Nanobody design against a periplasmic divalent cation tolerance protein

Target, a periplasmic divalent cation tolerance protein from Pseudomonadota: MHSQYIQLQVTVNDRKLAEQLIRALLQKRLIACGQCLPKMDSYYQWQGKIAIDEEYLLLLKTRRQHYQAAEQMIIKHHPYETPEIIATDIAVGHKAYLTWIQDET

Starting nanobody: QVQLVESGGGLVQAEGSLRLSCLVSGDIFDGGAVGWYRQAPGKQREFVARISLRGGNLYADSVRGRFTISKDNSKKTLYLQMGSLQPEDTAVYYCRLKYLDVYWGQGTQVTVSS

The site consists mainly of target strands and nearby loops. It combines acidic residues (D41, D53, E54, E55) with aromatic and aliphatic surface (Y44, W46, I52, Y80). The binder's CDR2 and CDR3 bring positive charges to the acids, while binder D30 and D61 pair with target K49 and K16. Numbering is sequential along each chain and follows no antibody scheme. All structures and binding effects here are computed predictions, not measurements.

Trial 1. G56->L + L58->I. In CDR2, G56 grazes target N13 and P79, and L58 rests on target N13 and D14. The variant comes out behind the start in the prediction. L56 reaches target P79 and I58 keeps leucine's partners, but binder R54 loses a backbone hydrogen bond to target E81, suggesting that the loop shifts.

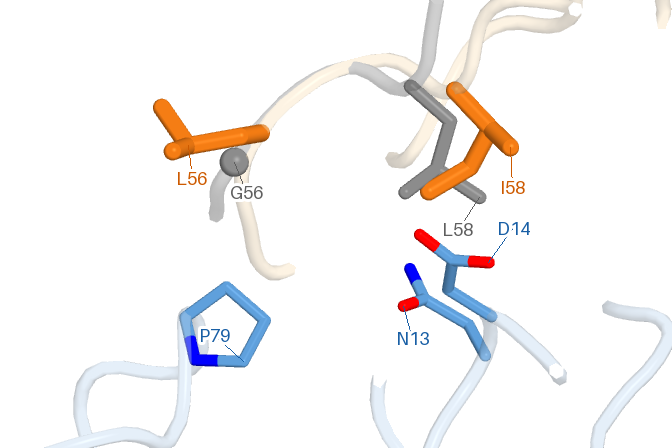
L58->I + G56->L beside target N13, D14 and P79, with old side chains gray, new ones orange and target residues blue. In every panel, a dashed line is a polar contact in that particular model; some don't hold up in repeat predictions, and the text doesn't count them.

Trial 2. A33->L + R50->K + L53->P + L58->V. A33 in CDR1 touches target I52. In CDR2, R50 pairs with target D53 and bonds to the target backbone at N13 and E54, L53 lies against target W46, and L58 against target N13 and D14. Predicted binding is improved, making this the running best. L33 extends to target D53 and E54, P53 meets target D53 and bonds through its backbone to target W46, K50 retains the salt bridge, and V58 keeps leucine's partners. New CDR2 hydrogen bonds to target N13 and D53 suggest a better-seated loop, though no single mutation can be credited.

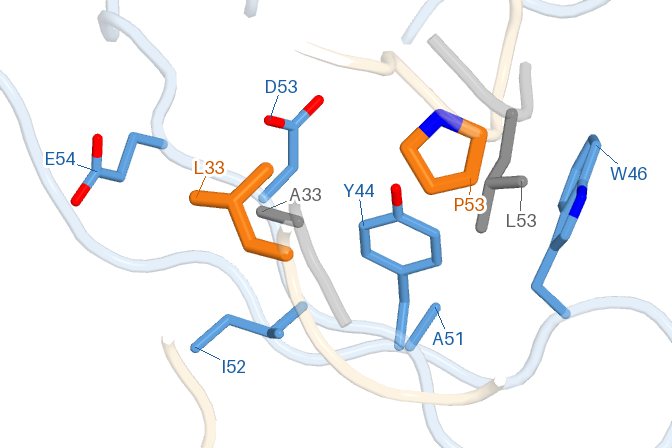
L53->P + A33->L beside target W46, I52, D53 and E54.

Trial 3. K50->R + S52->D. K50 pairs with target D53, and S52 in CDR2 hydrogen-bonds to target N13 and D53. The pair is predicted to be very harmful. R50 bonds only to the backbone of target N13. D52 bonds to target Y80 but sits close to target D53, so repulsion between carboxylates is a likely contributor.

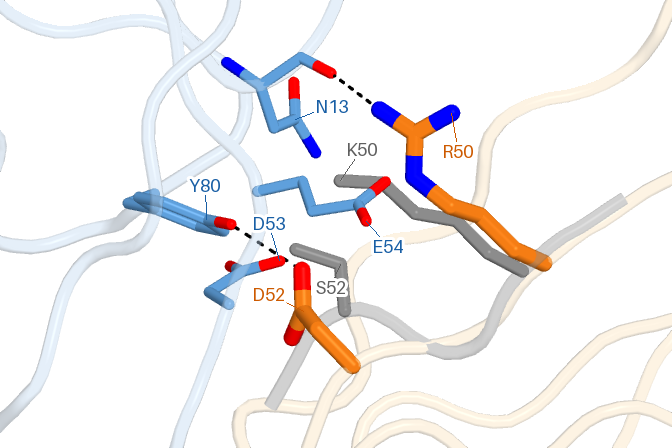
S52->D + K50->R beside target N13, D53, E54 and Y80.

Trial 4. G31->A + S52->V. G31 in CDR1 skims target I50, A51 and I52, while S52 bonds to target N13 and D53. Predicted binding is sharply reduced. A31 adds little contact, and V52 presses on target N13 and Y80 without serine's hydrogen bonds. A branched side chain may crowd this spot.

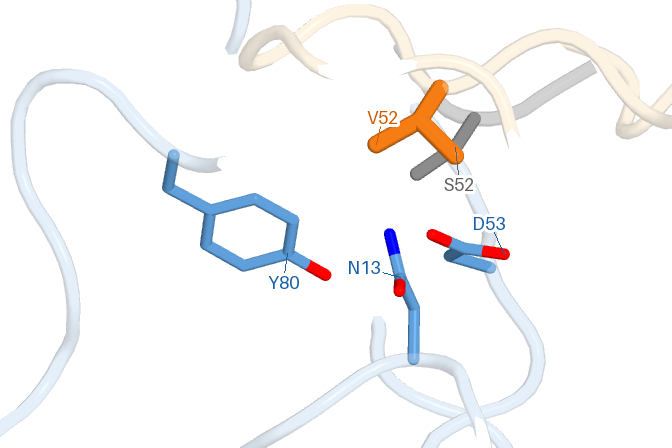
S52->V beside target N13, D53 and Y80.

Trial 5. R54->I + G56->F. R54 in CDR2 lies along target Y44, W46 and Y80 and pairs with target E55. The G56 backbone bonds to target N13. This comes out far behind the running best in the prediction. I54 keeps only target Y44 and W46, and F56 trades the hydrogen bond for contact with target P79 and Y80. Nonpolar contact apparently cannot replace the lost polar links.

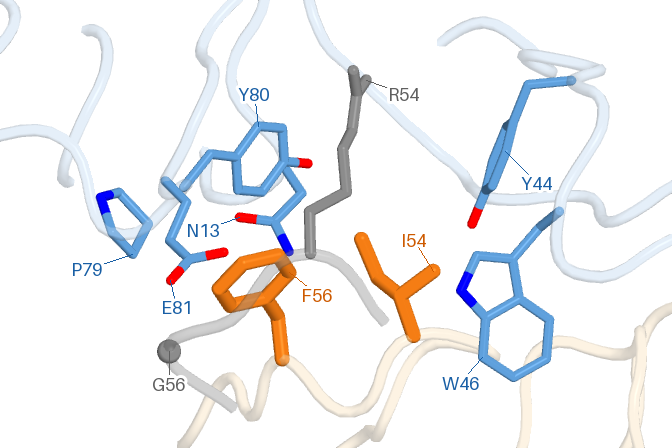
R54->I + G56->F beside target Y44, W46, P79 and Y80, with the old binder laid onto the new pose.

Trial 6. G31->V + S52->G. G31 has only glancing contact with target I50 to I52, and S52 bonds to target N13 and D53. The combination is predicted to be helpful and becomes the running best. V31 sits against target K49 and A51 and bonds backbone to backbone with target I52. G52 gives up serine's bonds, while binder K50 gains a salt bridge to target E54. Valine may secure CDR1 and glycine may give CDR2 room, but their effects are not separated.

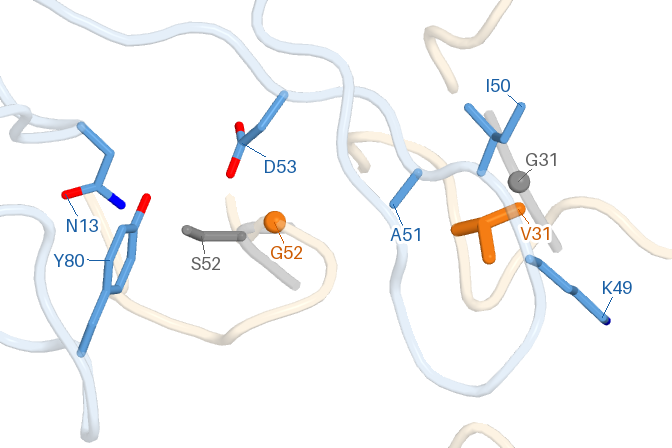
G31->V + S52->G beside target N13, K49, A51 and D53.

Trial 7. R54->V + G56->Q. R54 spans the target's aromatic patch and pairs with target E55, and G56 bonds to target N13. In the prediction, the variant falls far behind. Q56 preserves that bond and adds target P79, but V54 reaches neither target Y80 nor E55. As in trial 5, arginine's length and charge seem important.

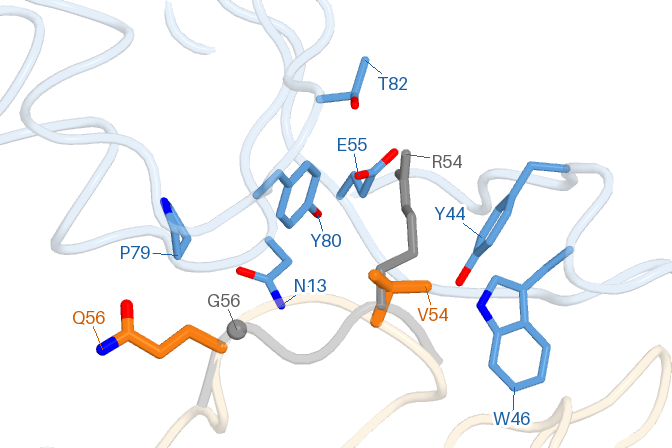
R54->V + G56->Q beside target N13, Y44, W46, E55 and Y80.

Trial 8. D30->F + V31->W + G56->H + V58->H. In CDR1, D30 pairs with target K49 and V31 touches target K49 and A51. G56 and V58 both meet target N13. Predicted binding is greatly reduced. F30 finds no stable partner, W31 merely repeats valine's contacts, H56 swaps its backbone bond for contact with target Y80, and H58 hardly reaches the target. The losses probably add up.

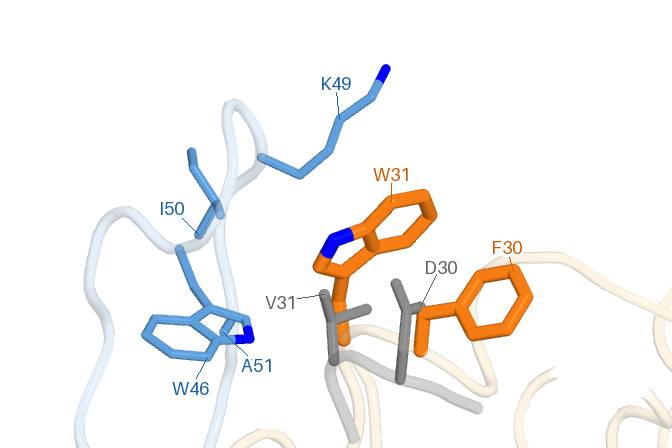
V31->W + D30->F beside target W46, K49, I50 and A51.

Trial 9. L33->F + G55->R. L33 rests on target E54, and G55 in CDR2 brushes target N13 and Y80. Together they are predicted to be very harmful. F33 adds target D53, while R55 gains nothing over glycine. The contacts do not explain so large a drop.

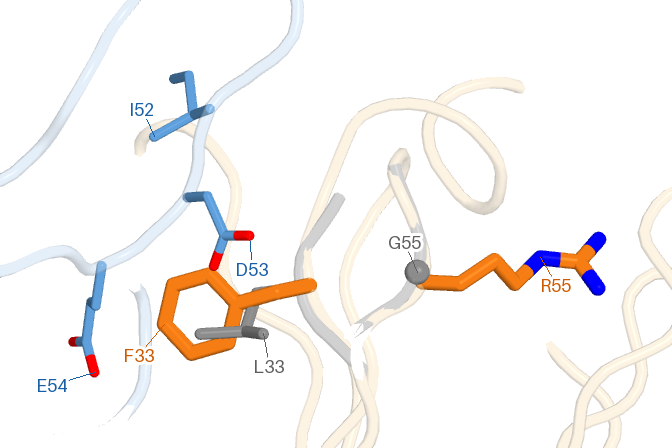
L33->F + G55->R with target I52, D53 and E54.

Trial 10. V58->I + R96->F. V58 covers target N13 and D14, and R96 in CDR3 just reaches target E54. Predicted binding is reduced. I58 keeps the same partners and F96 has no steady one. Binder framework residue R64 loses its salt bridge to target D14 and approaches target K16, a possible electrostatic penalty.

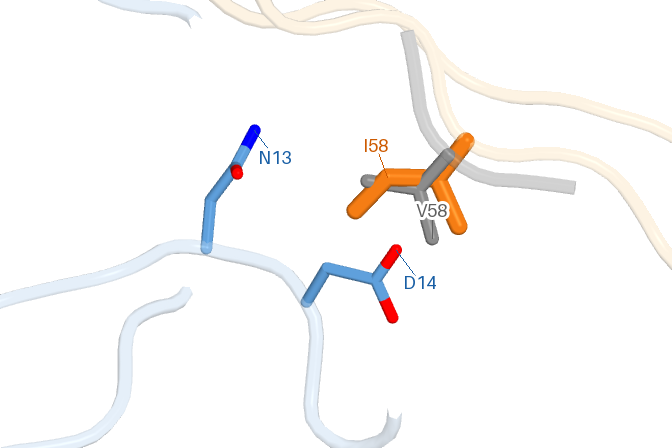
V58->I beside target N13 and D14.

Trial 11. L33->I + V58->P. L33 contacts target E54, and V58 target N13 and D14. The pair is predicted to be harmless but offers no clear gain, so the running best stays. I33 adds target D53 and P58 keeps valine's partners, suggesting some latitude among aliphatic residues at both positions.

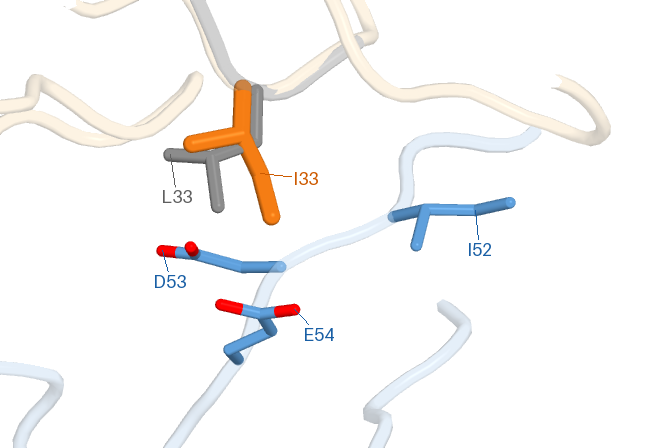
L33->I beside target I52, D53 and E54.

Trial 12. D30->N + G32->T + K98->P + Y99->K. D30 pairs with target K49, and G32 grazes target I52. In CDR3, K98 bridges target D41 and E54, while Y99 lies on target I52 and bonds to the target backbone at I50. The result is far behind in the prediction. N30 and P98 lose steady contact, and T32 adds none. K99 takes over both CDR3 salt bridges, so the cost may lie in the lost charge at 30 or in proline distorting CDR3.

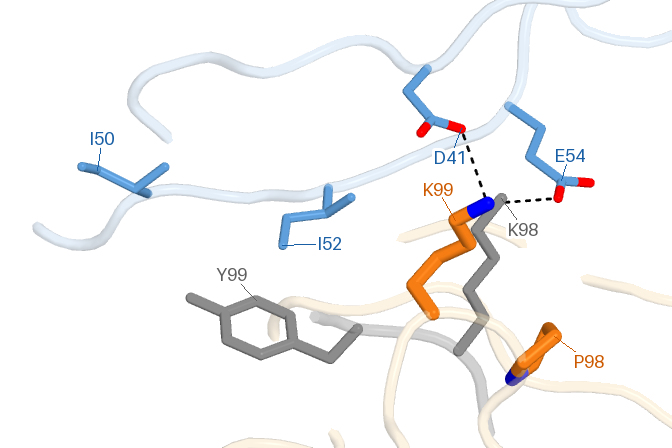
Y99->K + K98->P beside target D41, I50, I52 and E54.

Trial 13. P53->L + G56->P. P53 touches target Y44, A51 and D53 and bonds to target W46, while G56 bonds to target N13. Predicted binding is essentially unchanged, and the variant is set aside. L53 rests on target W46 alone, whereas P56 keeps the backbone bond and adds target P79 and Y80. Gains and losses plausibly cancel.

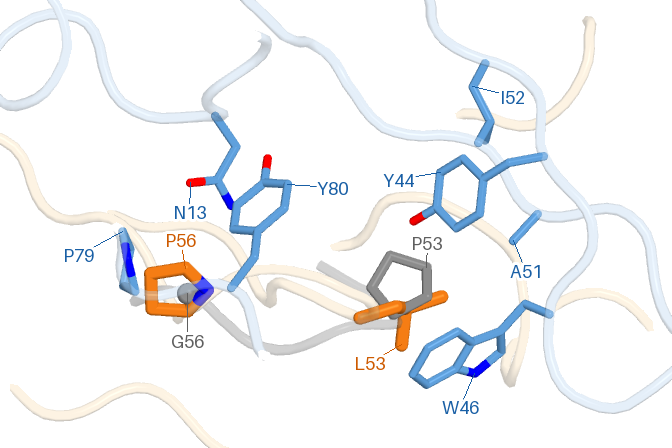
P53->L + G56->P beside target N13, W46, P79 and Y80.

Trial 14. K50->V + K98->P. Both lysines pair with target E54, and K98 also with target D41. Predicted binding is much reduced. The variant cannot be placed reliably on the target, so its contacts are unknown. Removing positive charges that face an acidic surface is a likely cause.

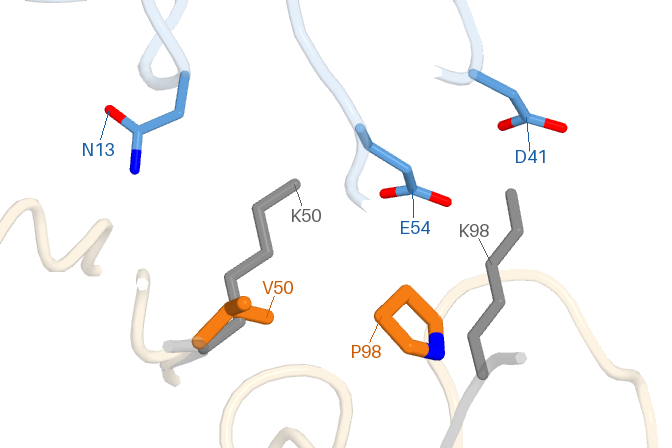
K98->P + K50->V beside target N13, D41 and E54, with the variant laid onto the earlier design's pose.

Trial 15. D30->E + V31->G + G56->P + V58->L. D30 pairs with target K49, V31 leans on target K49 and A51, G56 bonds to target N13, and V58 covers target N13 and D14. The set is predicted to be harmful. E30 and P56 preserve the polar links, but G31 loses valine's packing and L58 touches only target D14. Thinner packing may account for the decline.

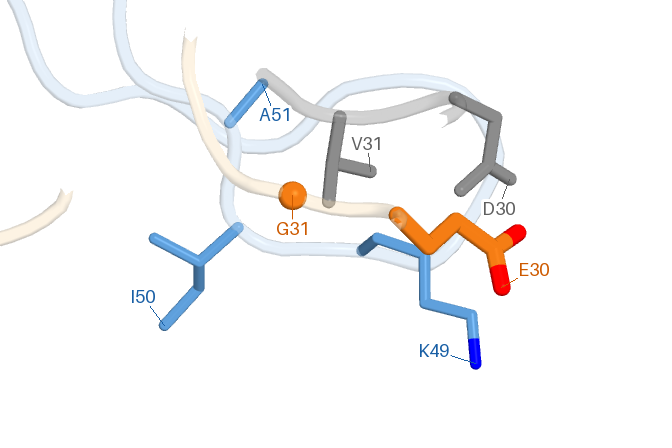
V31->G + D30->E beside target K49, I50 and A51.

Trial 16. P53->L + G55->Y. P53 contacts target Y44, W46, A51 and D53, while G55 only brushes target N13 and Y80. The variant comes out ahead in the prediction and becomes the running best. L53 lies on target W46. Y55 nestles among target T11, V12, N13, E55, H78, Y80 and P83, hydrogen-bonding to target T11 and the backbone of target E84. Since P53->L also appears in the neutral trial 13, tyrosine probably supplies the gain, its ring filling a pocket and its hydroxyl finding polar partners.

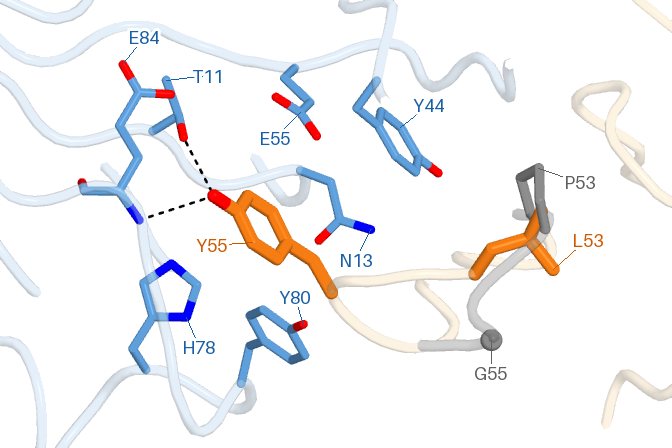
G55->Y + P53->L beside target T11, N13, H78, Y80 and E84, with the old binder laid onto the new pose.

The overall best is the trial 16 design: QVQLVESGGGLVQAEGSLRLSCLVSGDIFDVGLVGWYRQAPGKQREFVAKIGLRYGNVYADSVRGRFTISKDNSKKTLYLQMGSLQPEDTAVYYCRLKYLDVYWGQGTQVTVSS

It carries G31->V + A33->L + R50->K + S52->G + G55->Y + L58->V, with position 53 back at leucine. Predicted binding is greatly improved over the start, and the interface is modelled with confidence.

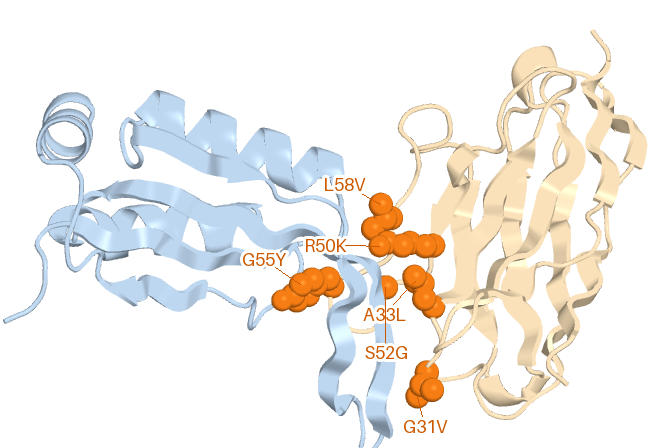
The whole final complex, target pale blue and binder pale orange, with side chains that differ from the start as orange spheres.

The predictions favor an interface centered on CDR2, though every preference is inferred from mutations made in groups. They favor tyrosine at binder 55 for the pocket by target T11, arginine at 54 for the aromatic patch and target E55, and lysines at 50 and 98 facing the acidic strands. Support comes from an acid at binder 30, medium-sized aliphatic residues at 31, 33 and 58, and glycine at 52 and 56, with proline apparently tolerated at 56. They disfavor removing those charges, placing an acidic or branched residue at 52, and putting a long or bulky side chain at 56.